The binder covers a patch of helices and adjoining loops on a phage head-tail adapter protein, a surface rich in acidic and aromatic side chains.

Target sequence: MPSVKISDEILDEFKEYTKISHDTEDEHLLRVLNMSYENLETRFGAFDINSNLNGKNLVFARARYDYEDLLEFFNDNYQDDLLHFGFLTLRERDVNEK

Starting antibody Fv: VH: QVQLVQSGAEVKKPGSSVKVSCKASGYTSGIGLVSWVRQAPGQGLEYLGYIMAYEDDTNYNDKFKGRVTITADKSTSTAYMELSSLRSEDTAVYYCARGGLSGGSYAGQVWGQGTMVTVSS VL: DVVMTQSPLSLPVTLGQPASISCRSSQSLLNSYGYNRLYWFQQRPGQSPRRLIYKASNRLSGVPDRFSGSGSGTDFTLKISRVEAEDVGVYYCMQRLNELSTFGQGTKLEIK

Here is the predicted structure of the unmutated complex.
């Protein structure tokens, strides 16, 4: 069962991704990351953020859009990436359901 | 603390181009999302557009489409705004700002110091 | 284009008295998530602008609590409960309903 809880390690990776170098928003960033992860799992099925790099990148991108107050533009701007991720998750399930 | 440092003032002739740089400095270096805004002498603020530097994704105010180009160099943490076919009404202070003007709900927004561009014959 | 209209354009205020600045947009700034995409900026003389209020009513960290924003849809207000000398400058409302922003004309606040 994939985790919907963002670890401190993932938070640190996100802060490096966004170039955020302070700790004053960590609770907010954790909420934004968690909502991003849950949104993508609801749409595409469960995945492990710690091992699925495509999923992690999308979680981070959506979270950055949310943090930058651009969330309503994320789906349009990432349409091809989201479609591609949907394809990858279906293929991955097919391989595992032998 | 992140600071945005812009290139120095420029004097240009009508019909030429200007390219203003905006470099992020400090331990939190990186340009992320950068917006460009200008202010003619004694006038209000006017939005030019933005770049999302990681995605290399831009969006421009229609008033300036065809004349404005915003780029970024992630390796130097520098954004650029180039305005071509300059006119006297383009005389203004040009600002860069991190966070898309609307982003960063808690940390506040960082602006560059401004770059005066004077267009005169 | 979303047109932002501020009033007044010039606002002389006695120290310690309240000030109120109105901003009206040509279309509703309320997005599908229930947020008003309206922001307030302050530009002190000789300085770069700074953001005071985001999403109509939320103060950024470090902004004094004498500043407050209110309104919804097309009509918004910035209030300063007690004007101080450091509040002199020009105040702008800005919309970001879409990916591009527009500013109001600005309101110049002066001590009379």
């Amino acid at each position: 069962m994939p985790s919907v809880k963002i670890s401190d390690e993932i938070l640190d990776e996100f802060k490096e991704y966004t170039k955020i170098s302070h700790d004053t928003e960590d609770e907010h960033l954790l909420r934004v990351l968690n909502m991003s992860y849950e949104n993508l799992e609801t749409r595409f099925g469960a995945f492990d953020i710690n091992s699925n790099l495509n999923g992690k990148n999308l979680v981070f991108a959506r979270a950055r859009y949310d943090y930058e107050d651009l969330l309503e533009f994320f789906n349009d701007n990432y349409q091809d990436d989201l479609l591609h991720f949907g394809f990858l998750t279906l293929r991955e399930r097919d391989v595992n359901e032998k | 603390q992140v600071q945005l440092v812009q290139s120095g003032a420029e004097v240009k002739k009508p019909g030429s181009s200007v390219k203003v740089s905006c470099k992020a400095s400090g331990y939190t270096s990186g340009i992320g999302l950068v917006s460009w805004v200008r202010q003619a002498p004694g006038q209000g603020l006017e939005y030019l557009g933005y770049i999302m530097a990681y995605e290399d994704d831009t969006n421009y105010n229609d008033k300036f489409k065809g004349r404005v180009t915003i780029t970024a160099d992630k390796s130097t943490s520098t954004a650029y705004m180039e305005l071509s076919s300059l006119r006297s009404e383009d005389t203004a202070v040009y600002y860069c700002a991190r966070g898309g003007l609307s982003g960063g709900s808690y940390a506040g927004q960082v602006w560059g110091q401004g770059t005066m561009v004077t267009v005169s014959s | 284009d979303v047109v932002m209209t501020q009033s007044p354009l010039s606002l002389p205020v006695t120290l310690g008295q309240p000030a109120s600045i109105s901003c009206r947009s040509s279309q509703s700034l309320l997005n599908s998530y229930g947020y008003n995409r309206l922001y307030w900026f302050q530009q002190r003389p000789g300085q770069s602008p700074r953001r005071l209020i985001y999403k109509a009513s939320n103060r950024l960290s470090g902004v004094p609590d004498r500043f407050s924003g209110s309104g919804s849809g097309t009509d918004f207000t910035l209030k300063i409960s007690r004007v101080e000398a450091e509040d002199v400058g020009v105040y702008y409302c800005m919309q970001r309903l879409n990916e591009l922003s527009t500013f109001g004309q600005g309101t110049k606040l002066e001590i009379k």

Heavy and light chain residues carry the prefixes H: and L:, and target residues carry none. Numbering runs sequentially along each chain. Every structure here, and every verdict on whether a swap helps binding, comes from computation rather than measurement. Each variant is built on the parent, the best design so far, and its swaps are kept only where stated.

What follows from Y to S at position H:54 with G to N at position H:104? H:Y54 rests against Y17, and H:G104 shares a backbone hydrogen bond with Y67. Predicted binding is reduced. No reliable pose emerges, so lost aromatic packing and a disturbed backbone are only possible causes.

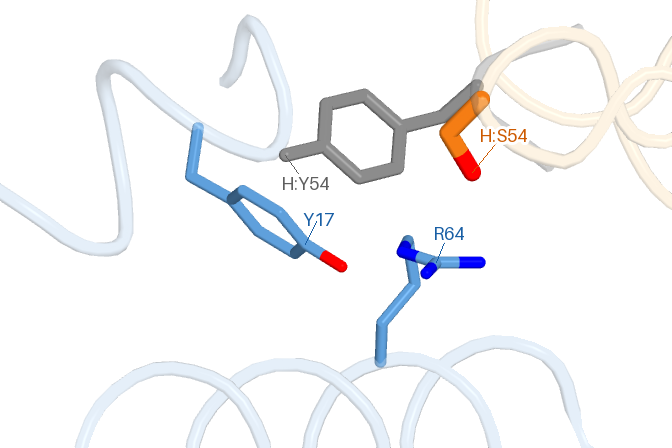
Y to S at position H:54, overlaid on the parent's pose, with the old side chain gray, the new orange, and target residues Y17 and R64 blue. In every panel, a dashed line is a polar contact in that particular model; the text goes by what most predictions agree on, which may be fewer bonds.

How does S to F at position H:29 fare with E to D at position H:55? H:S29 grazes K19, while H:E55 forms a salt bridge with R64 and hydrogen-bonds to Y78. Predicted affinity is lower. The binder's placement is uncertain, leaving no contacts to explain why.

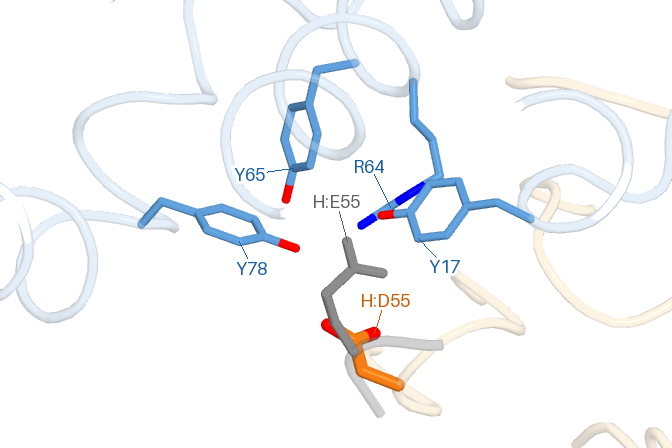
E to D at position H:55, with Y17, R64, Y65 and Y78.

What about E to Y at position H:55 and E to W at position L:99? The first glutamate holds R64 and Y78; the second lies against F73 and hydrogen-bonds to N77. This variant is inferior by the score. Its pose is unresolved, but tyrosine cannot supply the charge that pairs with R64, which may contribute.

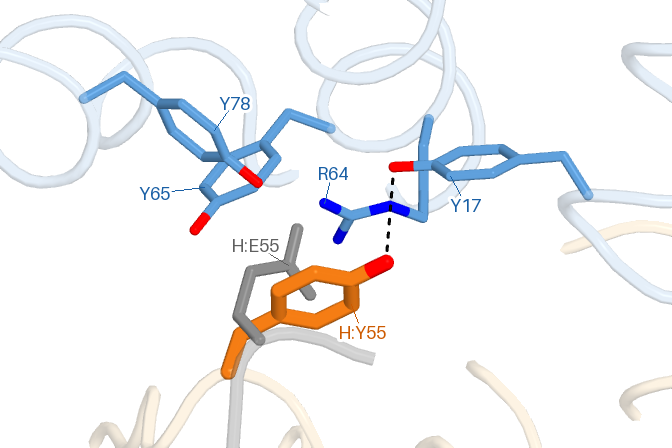
E to Y at position H:55, with Y17, R64, Y65 and Y78.

What comes of R to E at position H:98 and G to L at position H:103? H:R98 brushes T18 and K19, and H:G103 skims Y67, E68 and D69. Predicted binding is reduced, with no dependable pose. Either reversing a charge or replacing a flexible glycine could reshape this loop, CDR-H3.

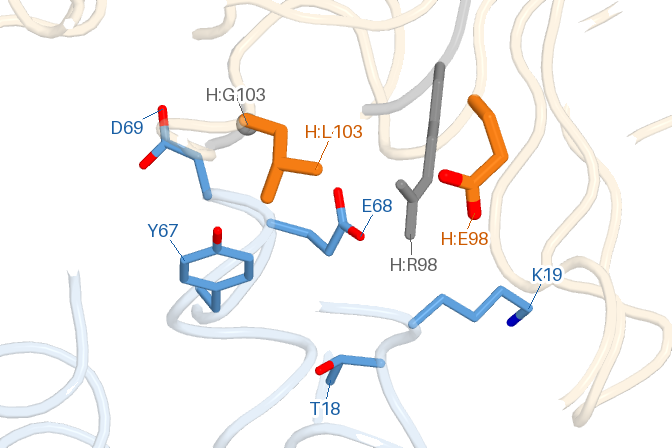
R to E at position H:98 and G to L at position H:103, with T18, K19, Y67, E68 and D69.

Where do S to R at position H:105 and Y to H at position L:33 lead? H:S105 lightly touches E25 and Y67, and L:Y33 leans on E72. The pair gives lower predicted affinity and an uncertain complex. Any attraction between arginine and E25 may be outweighed by its bulk or by poorer packing at E72.

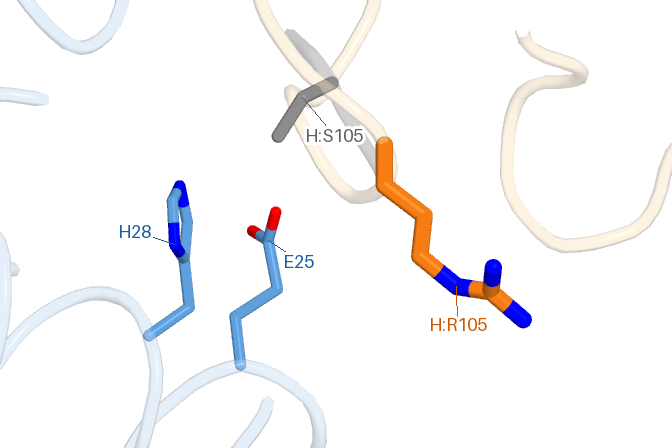
S to R at position H:105, with E25 and H28.

What happens with Y to F at position H:54 and G to L at position H:104? The old residues meet Y17 and the Y67 backbone, respectively. Predicted binding is essentially unchanged. H:F54 settles against R64, Y65 and E68, while H:L104 loses the backbone bond and just reaches D66. The H:E55 salt bridge and the L:Y39 bond to D69 disappear, but H:L33 meets L70 and H:S102 bonds to D69, so gains may offset losses.

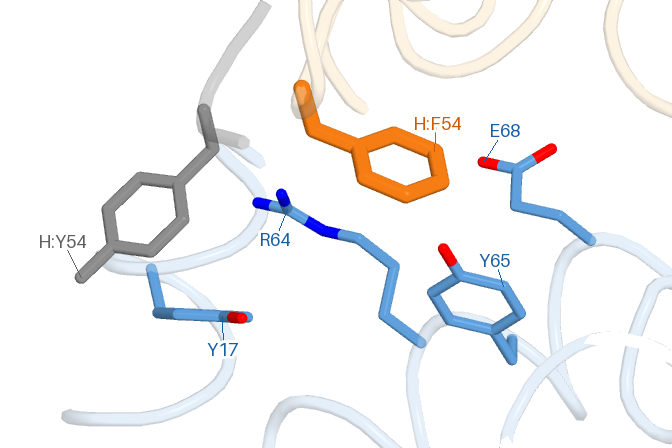
Y to F at position H:54, with Y17, R64, Y65 and E68.

How do S to Y at position H:102 and A to R at position H:107 compare with the parent? H:S102 sits against D69, and H:A107 grazes H22, E25 and Y67. By the score, the variant is inferior. It cannot be placed reliably, perhaps because the larger side chains crowd the loop.

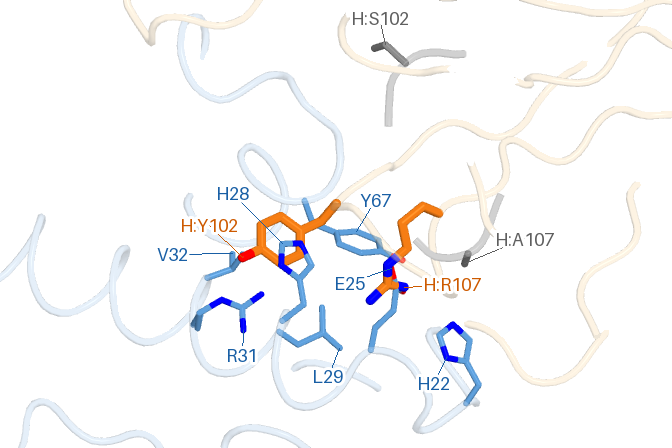
S to Y at position H:102 and A to R at position H:107, overlaid on the parent's pose, with H22, E25, H28 and Y67.

What results from S to F at position H:29 with G to S at position H:100? The old residues make only glancing contact, with K19 and E68 respectively. Predicted binding is improved, and this variant becomes the parent. H:S100 hydrogen-bonds with E68, using the backbone of each, and H:S102 gains a bond to D69. H:F29 still only grazes K19, so serine looks the likelier contributor, though neither swap is tested alone.

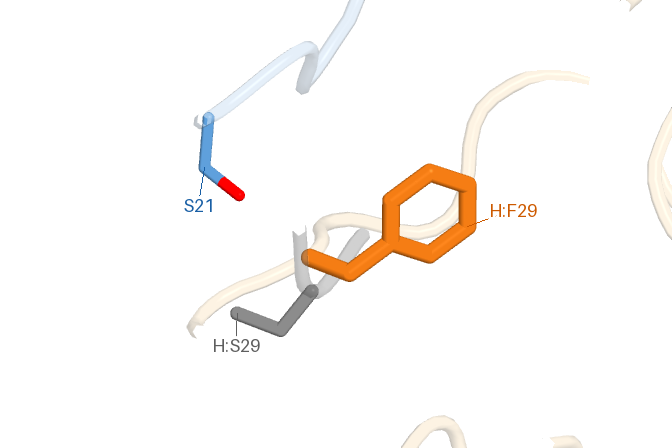
S to F at position H:29, with S21, the earlier binder overlaid on the new pose.

What do E to F at position H:55 and Y to N at position H:106 do? H:E55 engages R64 and Y78; H:Y106 lies against H28 and Y67, and its backbone bonds to E25. Predicted affinity is lower. H:F55 scarcely reaches R64 and H:N106 has no lasting contact, so both lost pairing and lost packing probably matter.

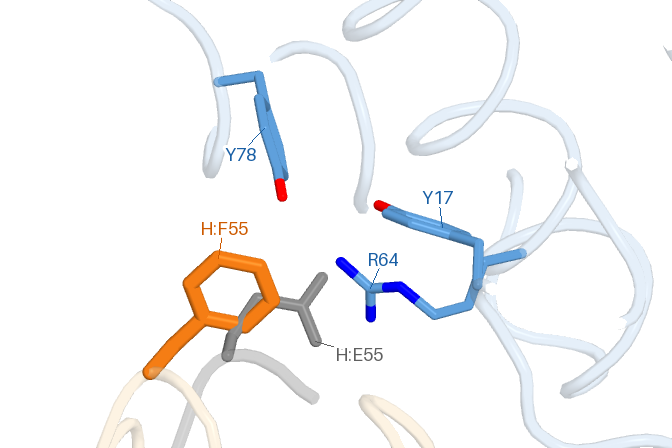
E to F at position H:55, with Y17, R64 and Y78.

And E to D at position H:55 with E to Q at position L:99? H:E55 holds R64 and Y78, and L:E99 holds F73 and N77. These swaps leave predicted binding about unchanged. H:D55 keeps both partners, suggesting that a shorter acid can serve, while L:Q99 keeps only F73. Elsewhere, new contacts with L70, Y65 and K19 may balance the lost bond between H:S102 and D69.

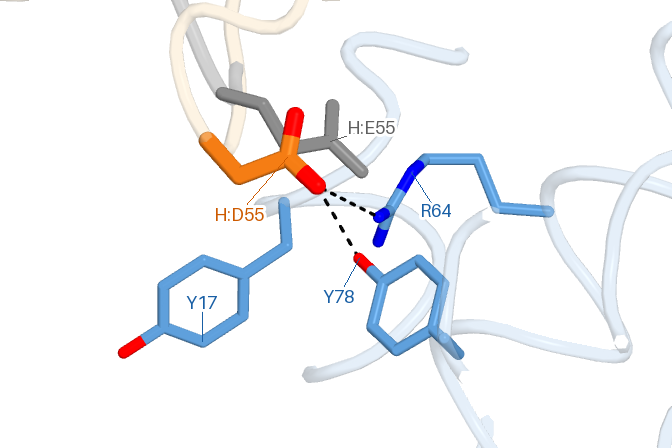
E to D at position H:55, with Y17, R64 and Y78.

How does L to R at position H:33 combine with E to V at position H:55? H:L33 rests on E68, and H:E55 pairs with R64 and Y78. Predicted binding is sharply reduced, and no trustworthy pose appears. Valine cannot form the salt bridge, and arginine may fit poorly where leucine packs, despite the nearby acid.

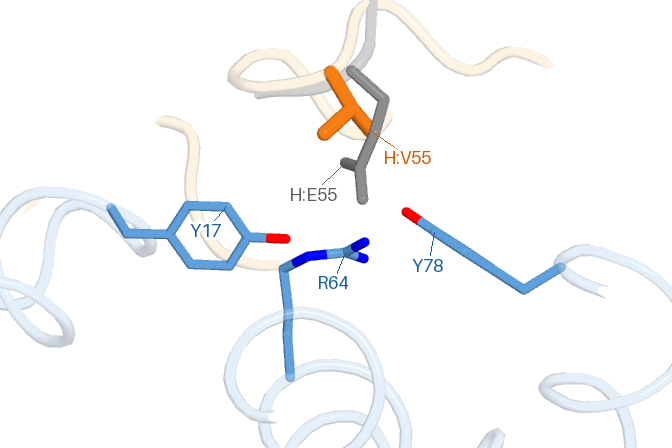
E to V at position H:55, overlaid on the parent's pose, with Y17, R64 and Y78.

What is the effect of S to K at position H:102 and A to R at position H:107? H:S102 hydrogen-bonds to D69, and H:A107 brushes E25. Predicted affinity is far lower. The pose is unresolved, but size may matter more here than complementary charge.

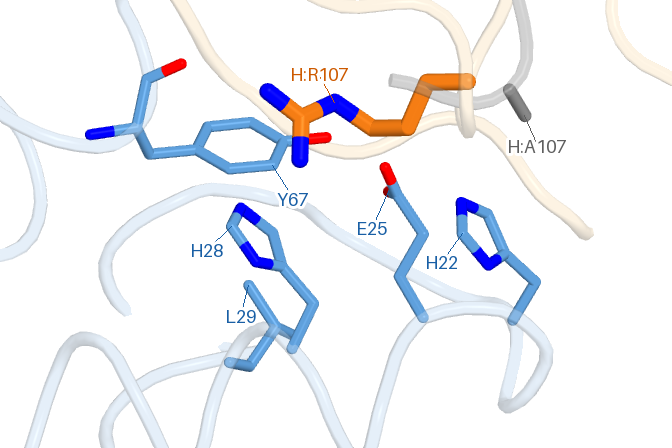
A to R at position H:107, overlaid on the parent's pose, with H22, E25, H28, L29 and Y67.

What if S to K at position H:102 comes with G to I at position H:104? The old residues bond to D69 and the Y67 backbone, respectively. The result is far inferior by the score, with no settled placement. Long lysine and branched isoleucine may keep the loop from approaching closely.

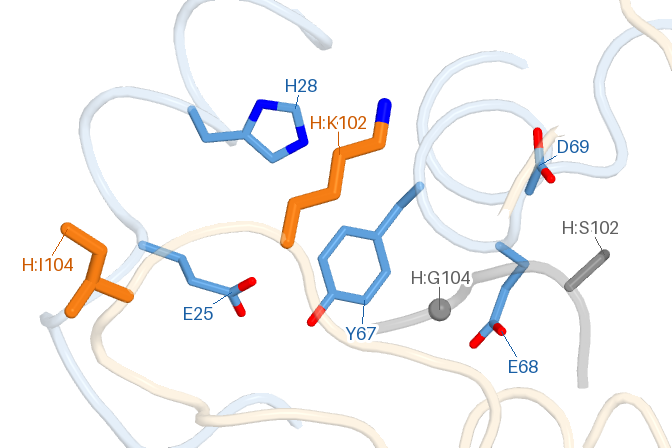
S to K at position H:102 and G to I at position H:104, overlaid on the parent's pose, with E25, H28, Y67, E68 and D69.

How do L to K at position H:33 and S to T at position H:100 turn out? Both old residues contact E68, leucine by packing and serine by hydrogen bonds. Predicted binding is greatly reduced. Without a reliable pose, crowding around E68 remains a conjecture.

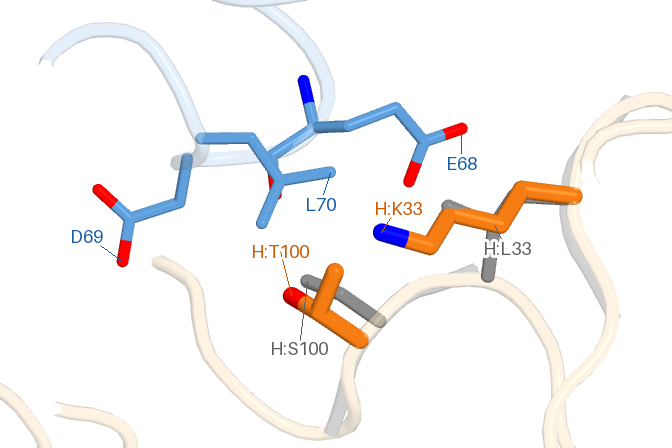
L to K at position H:33 and S to T at position H:100, overlaid on the parent's pose, with E68, D69 and L70.

What of L to Y at position H:33 with S to K at position H:102? H:L33 lies against E68, and H:S102 bonds to D69. The variant has much lower predicted affinity and no clear pose. Every variant with H:K102 fares badly, which casts suspicion on lysine without clearing its partners.

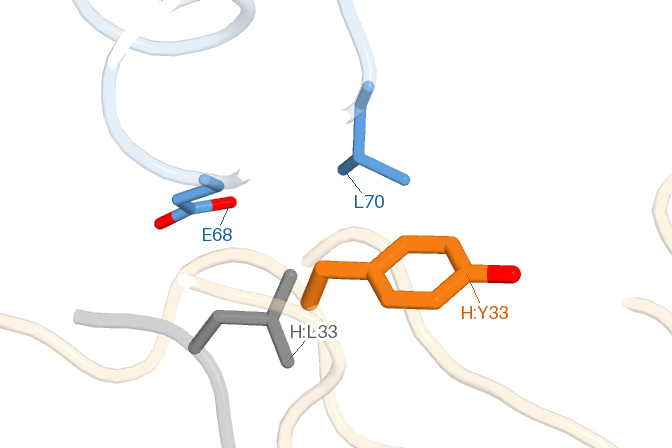
L to Y at position H:33, with E68 and L70.

What follows from D to N at position H:57 and E to R at position L:99? H:D57 has no stable contact, while L:E99 meets F73 and bonds to N77. This variant is superior by the score and becomes the parent. L:R99 keeps both contacts, and H:N57 grazes N77. H:R98 gains a bond to the K19 backbone and H:S100 another to E68, though H:Y106 loses its bond to E25. Removing negative charge may ease repulsion from this acidic surface.

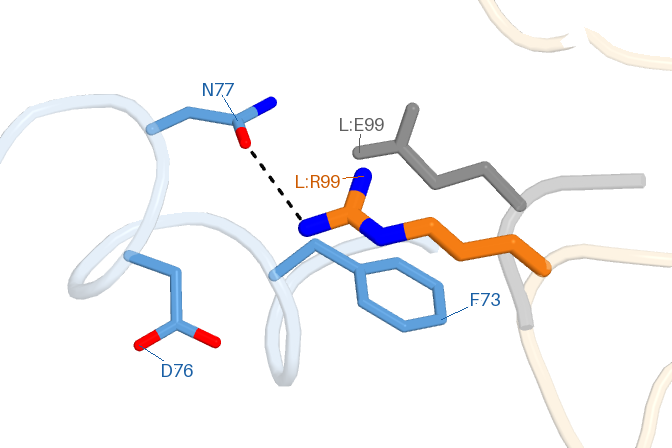
E to R at position L:99, with F73, D76 and N77.

Where do R to K at position L:37 and N to Q at position L:98 lead? L:R37 forms salt bridges with D69 and E72, and L:N98 brushes F73. Predicted affinity is higher, so both swaps pass into the parent. The new residues keep those contacts. L:N31 gains a bond to E72 and L:Y33 settles against L71 and E72, while L:R96 releases D69 and H:M52 leaves L70. A closer fit around E72 may explain the gain, though the contacts are mixed.

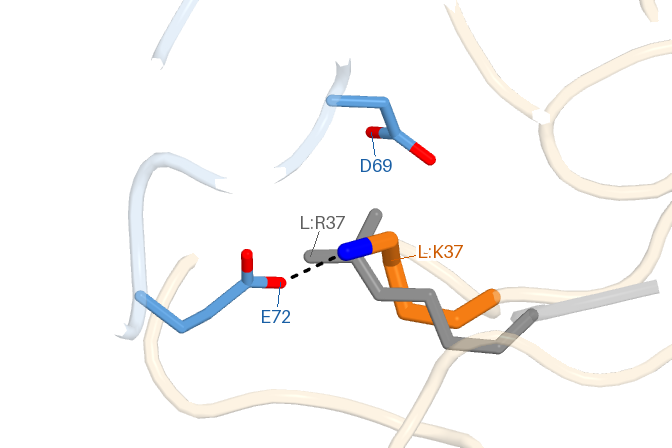
R to K at position L:37, with D69 and E72.

What comes of G to Y at position H:104 and R to K at position L:99? H:G104 bonds to the Y67 backbone, and L:R99 contacts F73 and N77. Predicted binding is reduced. Those contacts survive, and H:Y104 adds packing against E25 and H28, but H:S102 leaves D69 for the E68 backbone. That shift may cost more than the added packing returns.

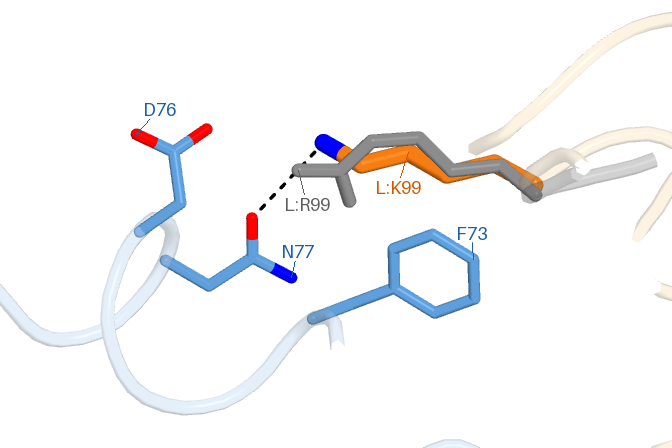
R to K at position L:99, with F73, D76 and N77.

The best design carries H:F29, H:N57, H:S100, L:K37, L:Q98 and L:R99. It is far superior to the start by the score, and its interface is modelled with moderate confidence.

Final sequence: VH: QVQLVQSGAEVKKPGSSVKVSCKASGYTFGIGLVSWVRQAPGQGLEYLGYIMAYEDNTNYNDKFKGRVTITADKSTSTAYMELSSLRSEDTAVYYCARGSLSGGSYAGQVWGQGTMVTVSS VL: DVVMTQSPLSLPVTLGQPASISCRSSQSLLNSYGYNKLYWFQQRPGQSPRRLIYKASNRLSGVPDRFSGSGSGTDFTLKISRVEAEDVGVYYCMQRLQRLSTFGQGTKLEIK

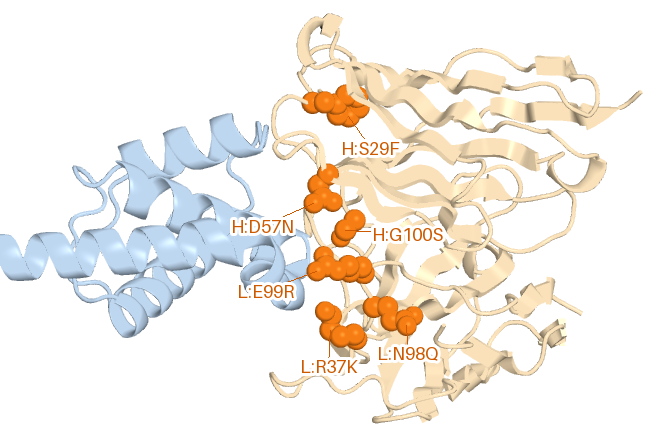
The final complex, target pale blue and binder pale orange, with side chains that differ from the start as orange spheres.

The predictions favor a binder centered on the target stretch from Y67 to F73. Small residues suit CDR-H3 there: H:S100 bonds to E68, H:S102 to D69, and H:G104 to the Y67 backbone, while H:L33 packs against E68. The light chain supplies positive charge, with L:K37 bridging D69 and E72 and L:K55 pairing with D69, supported by L:N31, L:Y33 and L:Y39. L:R99 covers F73 and N77. At R64 and Y78, an acid at H:55 is favored, beside an aromatic ring at H:54.

The predictions argue against large side chains at H:102 and H:107, basic or aromatic replacements for H:L33, and removal of the H:55 acid, and no variant replacing H:G104 brings a gain. Positive charge seems useful only where it fits. Because the swaps all come in pairs, each preference for a single position remains an inference.